# Mutating a minibinder against an Mrr-like N-terminal domain

The starting design was a 93-residue helical minibinder directed at the restriction system protein Mrr-like N-terminal domain-containing protein from Chloroflexota.

Target sequence, possibly one domain of the protein: MESYRFGCTPVSAYRKPLLRALMELGGSAHKNKVFDRVGAIMKDTLTEDDYQKNHEYPYSRRVRRGEHIQWRQNAAWQSHKMVEEGLLKSTSPKGVLEITEAGRLTFLEIMASNTSSPETEQP

Starting binder sequence: SILEKVIDELQEAQNIVIDILNEGDKLDKEEVKEILEEAAESMKGNKSVSKKLKKLKKEVDNGMDPEQAMLKTVEETENSVEELKKILEELNQ

Predicted structure:
Amino acid sequence: MESYRFGCTPVSAYRKPLLRALMELGGSAHKNKVFDRVGAIMKDTLTEDDYQKNHEYPYSRRVRRGEHIQWRQNAAWQSHKMVEEGLLKSTSPKGVLEITEAGRLTFLEIMASNTSSPETEQP
Amino acid sequence: SILEKVIDELQEAQNIVIDILNEGDKLDKEEVKEILEEAAESMKGNKSVSKKLKKLKKEVDNGMDPEQAMLKTVEETENSVEELKKILEELNQ
Repeated sequence: MESYRFGCTPVSAYRKPLLRALMELGGSAHKNKVFDRVGAIMKDTLTEDDYQKNHEYPYSRRVRRGEHIQWRQNAAWQSHKMVEEGLLKSTSPKGVLEITEAGRLTFLEIMASNTSSPETEQP
Repeated sequence: SILEKVIDELQEAQNIVIDILNEGDKLDKEEVKEILEEAAESMKGNKSVSKKLKKLKKEVDNGMDPEQAMLKTVEETENSVEELKKILEELNQ
């Protein structure tokens, strides 16, 4: 069973780290800062294939030169899915990611789910 | 295999569109129509996807939000990749 680019981390895996990064950054931040934080959070999850560079896409007048690392593309795609889902705002300024109230609630539910593991508390 | 090559082509087109979306610049109608036409041309080997991209170009011309068209492009290529991956897995069994 393989994902896109066979050894890359699945796109859906970026959902939680994106929410966490945004919460840590105050709910709104430039996407480069958000993705930098996501990369730090996922340091032990990212594979060698995730660090492949994509930089030769001469489409239209938007010449894409630079180092577009595969995992950052995949995180960006997940962020766009999260806008469609309503977890991130669709009206953010250029290059800014902003969490919605629904995104905050989803993150809190994730955190509550993780702390409600079967490990029952016994003092 | 031929399916693996088709999957790779779809993923390359997807990466191009994602790179453009990730730049964060406002996309206007004419730029998106150009991107969709160029992507459809690069995907001539996959007529199903190419036709869908050209349909999206027409929808932008008819008033679809340009950014929505780009998002649907990635979604369509992702769906096609998943379908082809399932076929590939069945053939490899």

All structures and binding outcomes described here were computed, not measured.

Binder helix 1 lay across target Y57, Y59, Q70, Q73 and W77. Helix 2 presented glutamates to the target loop spanning Y59 to R62, while helix 4 met the target helix bearing W77, H80 and K81. Each variant was built from, and compared with, the best design so far, called the parent sequence. Mutated positions always belong to the binder.

## 1. Position 78

Mutating E to Q at position 78 brought a predicted loss in complex formation. In helix 4, E78 had hydrogen-bonded to target W77 and formed a salt bridge with K81. The variant could not be placed reliably on the target. Glutamine has nearly the shape of glutamate but no charge, suggesting that the charge mattered. The parent sequence was kept.

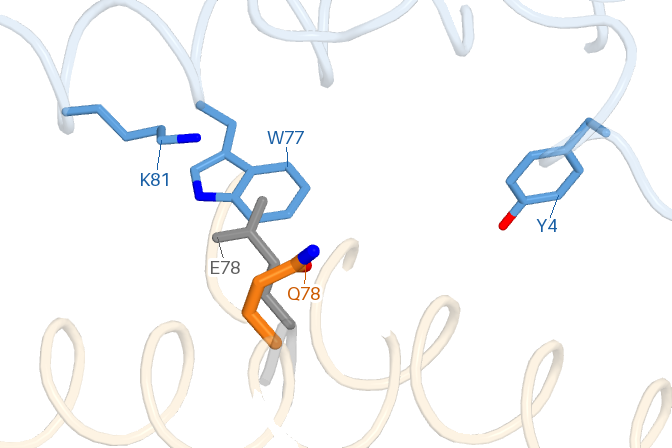
E to Q at position 78 near target W77 and K81, with the old side chain gray, the new one orange and target residues blue. These views use one predicted model apiece and draw its polar contacts as dashes; the discussion ignores those that don't recur across predictions.

## 2. Positions 12, 19 and 31

For E to K at position 12, D to E at position 19 and E to L at position 31, the model indicated impaired binding. Binder E12 and E31 had paired with target R5 and R62, and D19 had hydrogen-bonded to target Q73. No dependable complex emerged. Losing acidic partners for the arginines may have hurt, but no mutation could be blamed individually, and all were discarded.

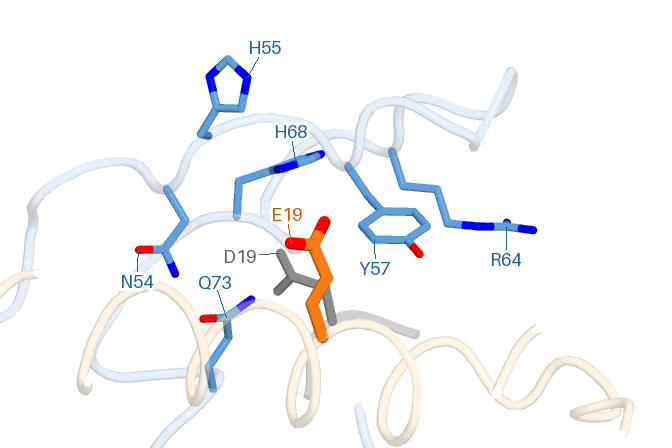
D to E at position 19, with target Y57, H68 and Q73.

## 3. Position 78

E to K at position 78 was predicted to be far worse, and was rejected. The binder's placement became uncertain. Lysine put a positive charge where glutamate had paired with target K81, so repulsion plausibly explained a larger penalty than that of neutral glutamine.

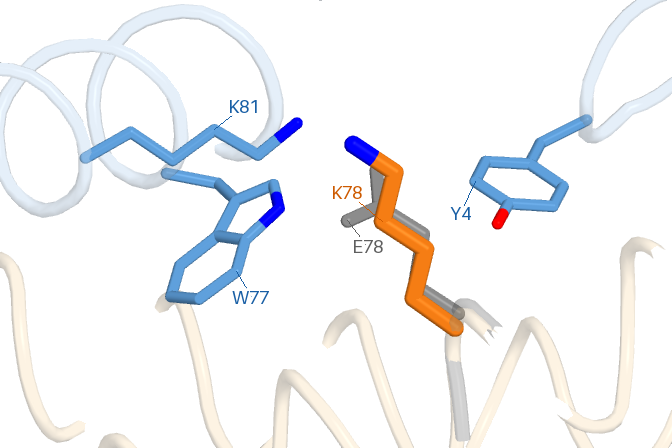
E to K at position 78, overlaid on the parent's pose, with target W77 and K81.

## 4. Position 68

Changing Q to A at position 68 left predicted binding essentially as it was. Neither side chain at this helix 4 site made lasting contact with the target. A backbone hydrogen bond appeared between binder A39 and target Y59 without evident benefit, and the parent sequence stayed.

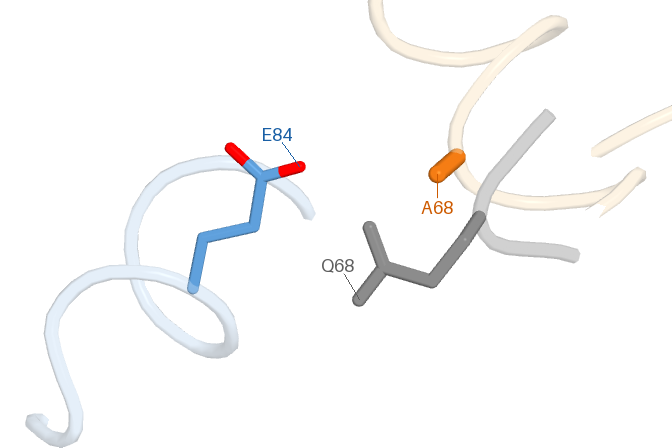
Q to A at position 68, with target E84.

## 5. Position 71

With L to F at position 71, predicted binding was better. Leucine in helix 4 had rested against target W77 and H80; phenylalanine kept those contacts and reached K81 and E84. Its broad ring probably covered this helical surface more fully. Binder E75 also settled against W77, while N15 left target Y57. This variant became the parent sequence.

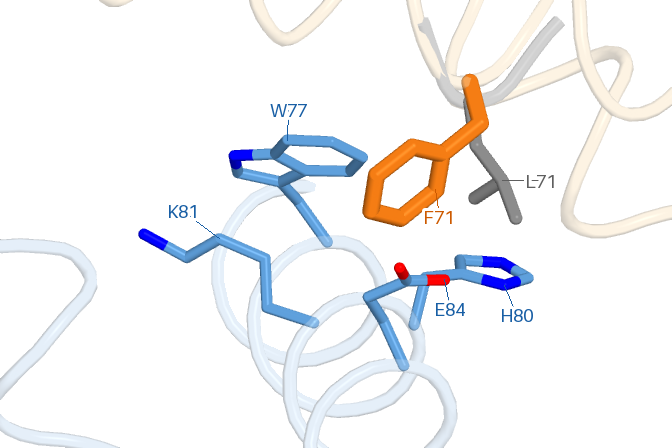
L to F at position 71, with target W77, H80, K81 and E84.

## 6. Positions 31, 34, 38 and 74

Combining E to T at position 31, E to M at positions 34 and 38, and V to I at position 74 caused a large predicted loss. The helix 2 glutamates had formed salt bridges with target R62 and R61 and a hydrogen bond to the S60 backbone; binder V74 had touched target W77. No reliable binding arrangement remained. Stripping charge opposite a basic loop, or adding bulk beside W77, could have contributed. The set was dropped.

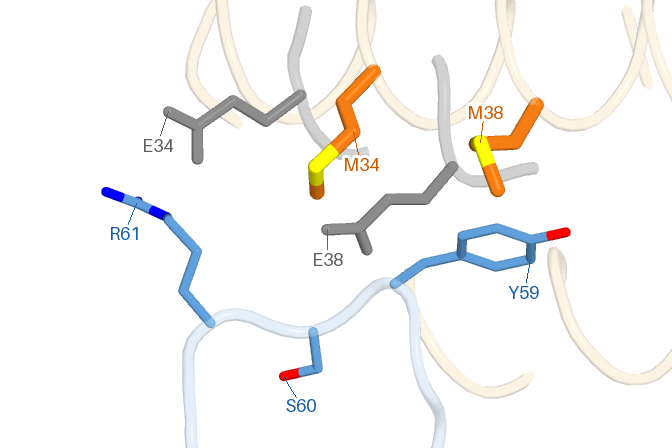
E to M at positions 34 and 38, with target Y59, S60 and R61.

## 7. Position 38

For E to A at position 38, the model indicated little change in binding. Alanine gave up the glutamate's packing against target Y59 and its hydrogen bond to the S60 backbone. Those contacts therefore seemed dispensable, as exposed polar contacts competing with water often are. The parent sequence was retained.

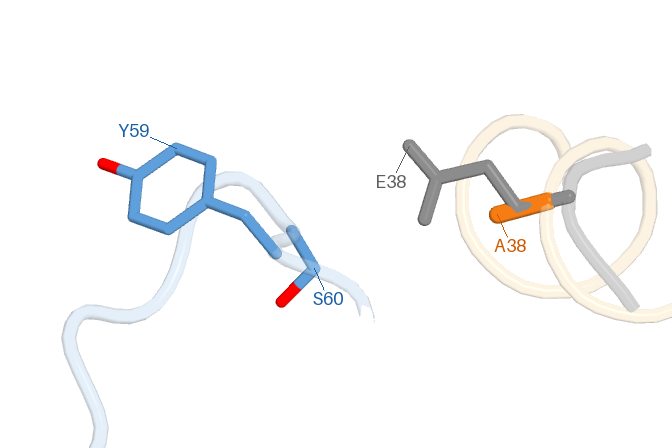
E to A at position 38, with target Y59 and S60.

## 8. Positions 21, 23, 78 and 88

L to F at position 21, E to F at position 23, E to Y at position 78 and L to I at position 88 were together predicted to be worse. Binder F23 reached target R65, Y78 lay against V11 and W77, and I88 met F6. However, position 21 lost target H80, position 78 lost its hydrogen bond and salt bridge, and binder N22 lost its backbone hydrogen bond with target K31. The new packing apparently failed to compensate, and the variant was set aside.

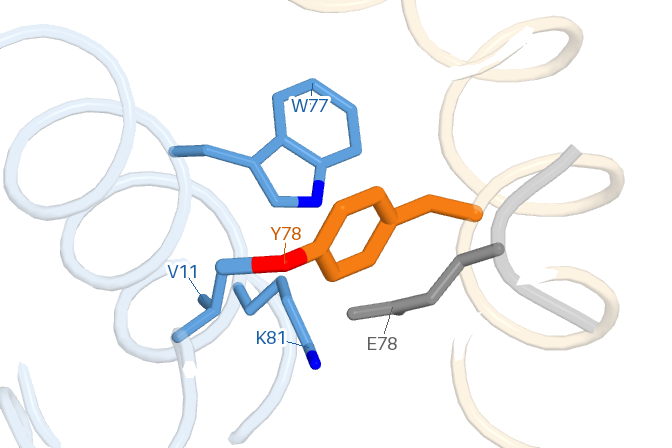
E to Y at position 78, with target V11, W77 and K81.

## 9. Position 15

Mutating N to D at position 15 reduced predicted binding. In helix 1, asparagine had hydrogen-bonded to target Q70 and nestled against N54 and Q73. Aspartate instead engaged Y57 and made a backbone hydrogen bond with Q73, while binder E75 lost W77. Aspartate's side chain cannot donate a hydrogen bond as an amide does, which may explain the loss of Q70. Asparagine was kept.

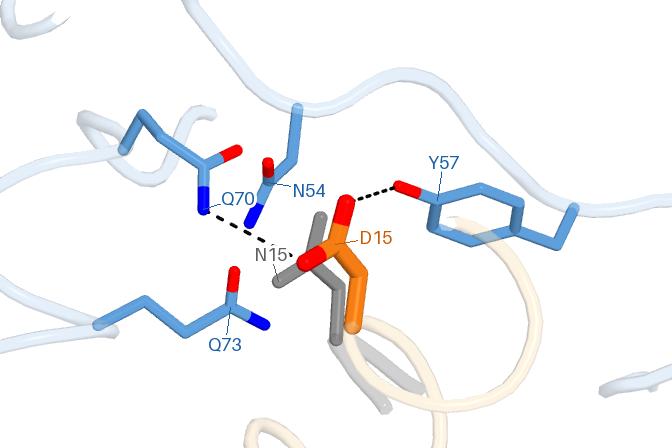
N to D at position 15, with target N54, Y57, Q70 and Q73.

## 10. Position 19

With D to P at position 19, predicted binding was about the same. Proline preserved packing against target H68 and Q73 but lost the hydrogen bond to Q73. Binder N15 gained one to that residue, perhaps compensating. Although proline usually strains a helix, no clear penalty appeared. The parent sequence was unchanged.

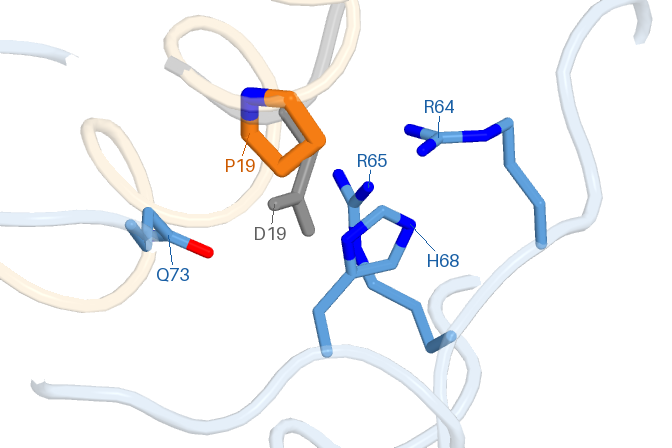
D to P at position 19, with target H68 and Q73.

## 11. Positions 19, 22, 31 and 78

D to R at position 19, N to V at position 22, E to S at position 31 and E to D at position 78 produced a large predicted loss, with no trustworthy complex. The original residues had made hydrogen bonds with target Q73, K31, H80 and W77 and salt bridges with R62 and K81. Arginine might have crowded its site, and aspartate might have been too short for K81, but these effects were not separated. None of the mutations was retained.

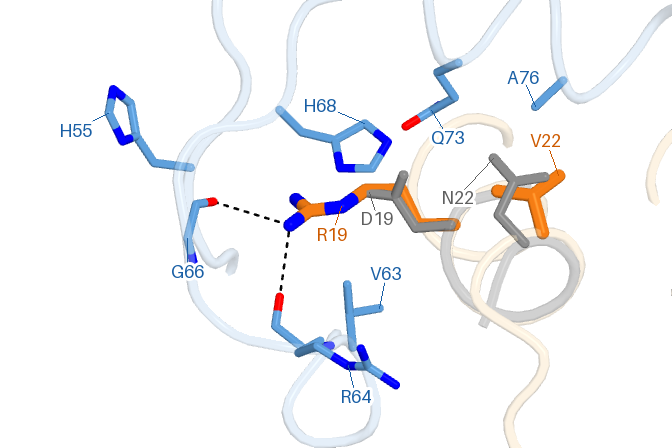
D to R at position 19 and N to V at position 22, with target H68, Q73 and A76.

## 12. Position 15

For N to L at position 15, the model indicated severely impaired binding and gave no reliable placement. Leucine is close to asparagine in size but cannot hydrogen-bond to target Q70. Together with the aspartate result, this suggested that the polar site among target N54, Q70 and Q73 preferred a neutral amide. The mutation was rejected.

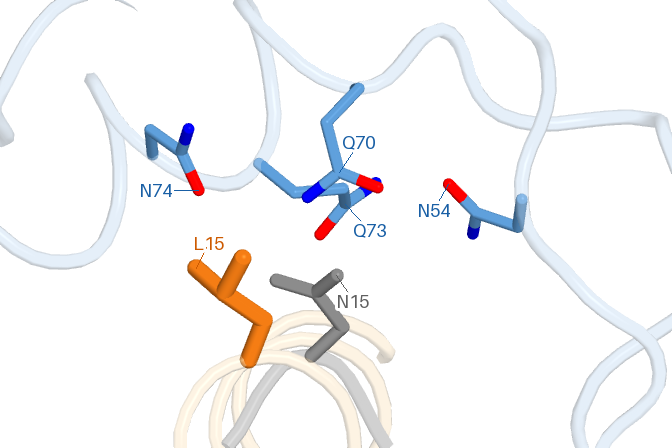
N to L at position 15, with target N54, Q70 and Q73.

## 13. Position 74

V to G at position 74 was predicted to be better. Valine in helix 4 had pressed against target W77, whereas glycine only grazed it. The contacts did not explain the gain, and glycine usually destabilizes helices, though removing the side chain may have given the tryptophan room. This variant became the parent sequence.

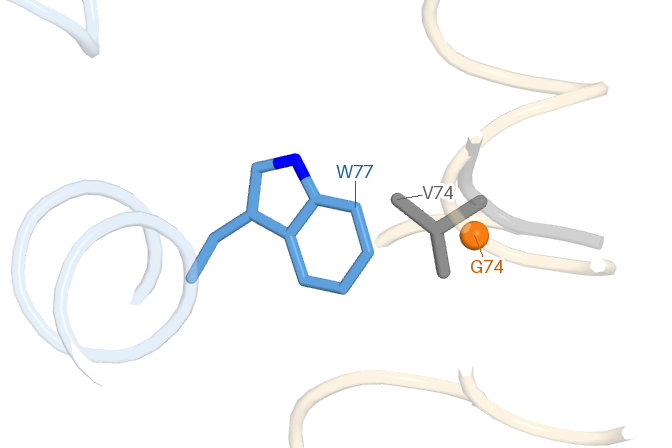
V to G at position 74, with target W77.

## 14. Positions 18, 22, 49 and 73

Together, I to T at position 18, N to D at position 22, V to L at position 49 and T to A at position 73 improved predicted binding. Position 18 shifted from target Q73 to A76 while keeping W77. Binder D22 kept the hydrogen bond to target H80, though the backbone bond with K31 was no longer seen. Positions 49 and 73 made no sustained target contact.

Elsewhere, binder E12 paired with target R5, Q14 met W77 and E23 made a backbone hydrogen bond with K94, while S42 left Y59. Helix 1 may have seated better, but no single mutation could be credited. All were carried forward.

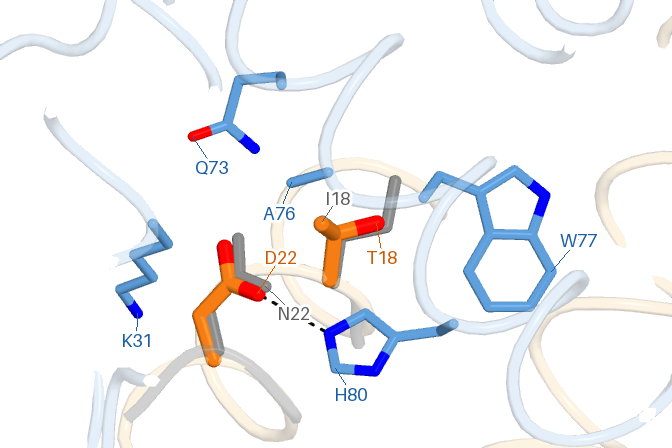
I to T at position 18 and N to D at position 22, with target K31, A76, W77 and H80.

## 15. Position 38

With E to D at position 38, predicted binding was largely unaffected. Glutamate by now only brushed target P58, Y59 and S60, and the shorter aspartate made no persistent contact. As with alanine, the position seemed to matter little. The parent sequence stayed.

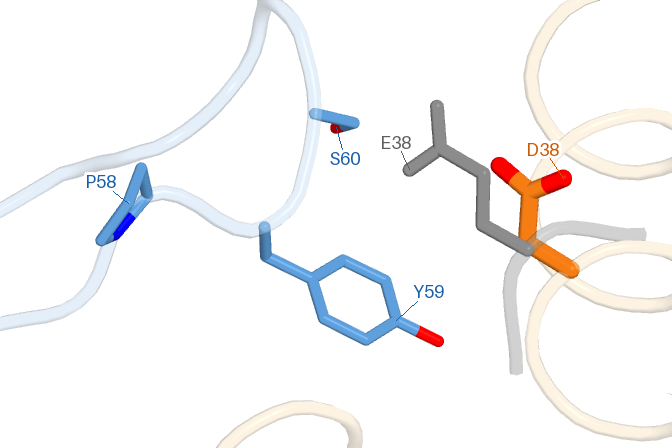
E to D at position 38, with target P58, Y59 and S60.

## 16. Position 68

Q to K at position 68 had no clear predicted consequence for complex formation. Neither residue engaged the target consistently, which probably explained why the added charge was tolerated. The mutation was not adopted.

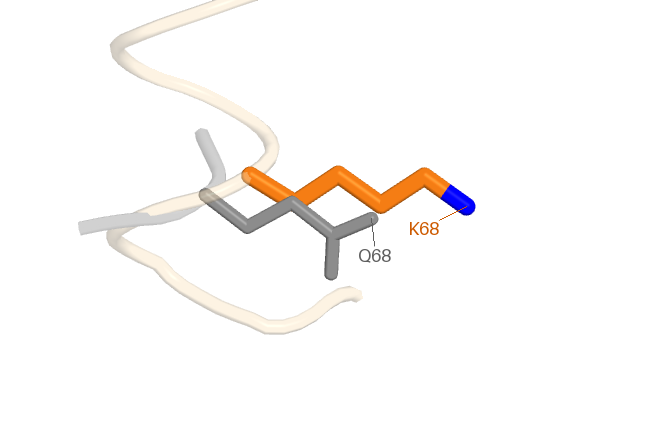
Q to K at position 68, with no target residue near enough to be drawn.

## 17. Positions 12, 14 and 61

For E to Q at position 12, Q to L at position 14 and D to E at position 61, the model indicated improved binding. Binder Q12 lost the salt bridge with target R5 but stayed against Y57. L14 replaced glutamine's contact with target W77, and binder S42 regained Y59. Position 61, in helix 3, remained away from the target. Leucine may have suited the tryptophan ring better, although its effect was not isolated. This variant became the parent sequence.

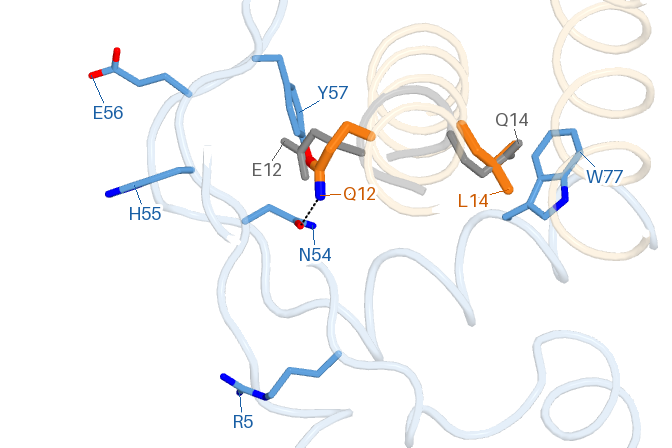
E to Q at position 12 and Q to L at position 14, with target R5, Y57 and W77.

## 18. Position 31

E to K at position 31 was predicted to make little difference. The packing and salt bridge with target R62 disappeared, as did the contact of binder D8 with target S3. Tolerance of a full charge reversal suggested that this salt bridge contributed little here, perhaps because lysine could turn toward solvent. The parent sequence was kept.

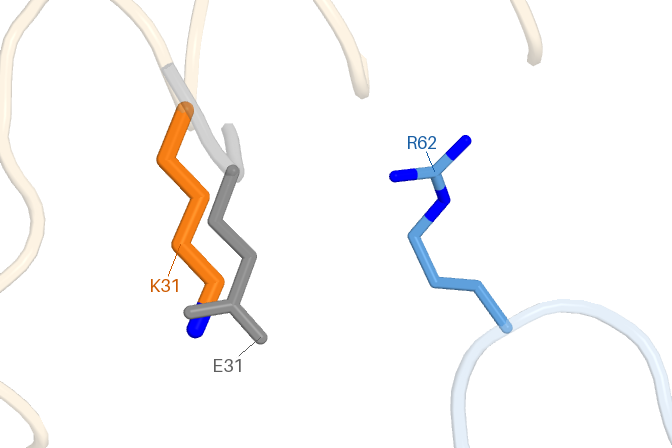
E to K at position 31, with target R62.

## 19. Positions 15, 31 and 78

Combining N to H at position 15, E to D at position 31 and E to M at position 78 sharply reduced predicted binding and left the binder's placement unresolved. Binder N15 had hydrogen-bonded to target Q70, E31 had paired with R62, and E78 had engaged W77 and K81. The earlier single mutations made positions 15 and 78 the likelier causes. The variant was discarded.

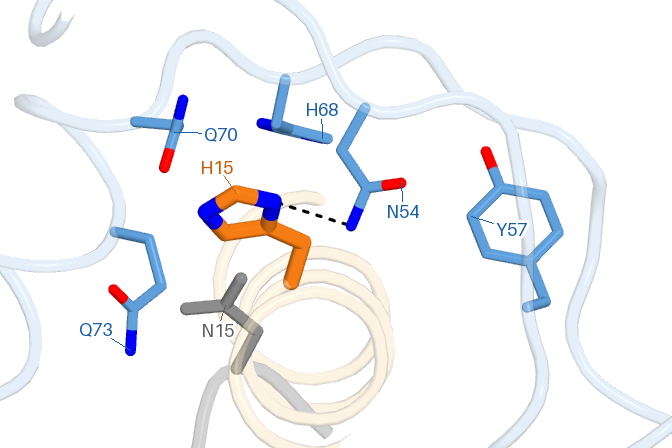
N to H at position 15, with target N54, Q70 and Q73.

## The resulting design and the target's preferences

Variant 17 was the best overall, carrying the mutations of variants 5, 13, 14 and 17. It was predicted to bind far better than the starting design, with a confidently modelled interface.

Final binder sequence: SILEKVIDELQQALNIVTDILDEGDKLDKEEVKEILEEAAESMKGNKSLSKKLKKLKKEVENGMDPEQAMFKAGEETENSVEELKKILEELNQ

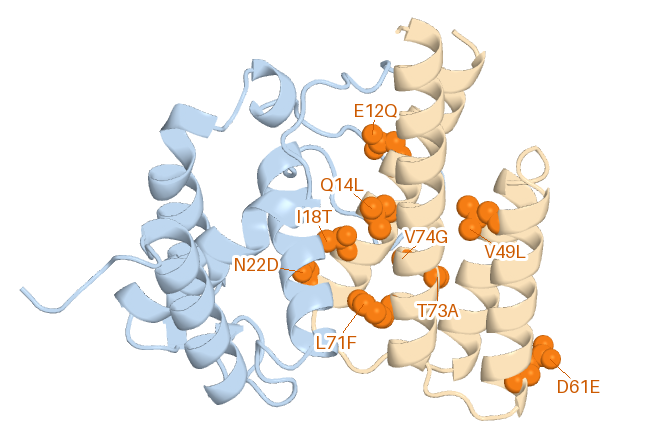
The final complex, with the target pale blue, the binder pale orange and side chains differing from the start as orange spheres.

The predictions favored an interface carried by binder helices 1 and 4 around target W77. They favored asparagine at position 15, facing target Q70 and Q73; glutamate at position 78, engaging target W77 and K81; phenylalanine over leucine at position 71; and glycine over valine at position 74. Binder L14 and T18 against target W77, and D22 against H80, belonged to favorable combinations, though their individual value remained unknown.

Positions 31, 38 and 68 tolerated the single mutations tested, and position 19 tolerated proline, so a visible salt bridge or hydrogen bond was not always needed. The predictions argued against removing several helix 2 glutamates at once, although that variant also enlarged position 74. Most clearly, they disfavored an acidic or hydrophobic replacement for N15, and neutralizing or reversing the charge of E78.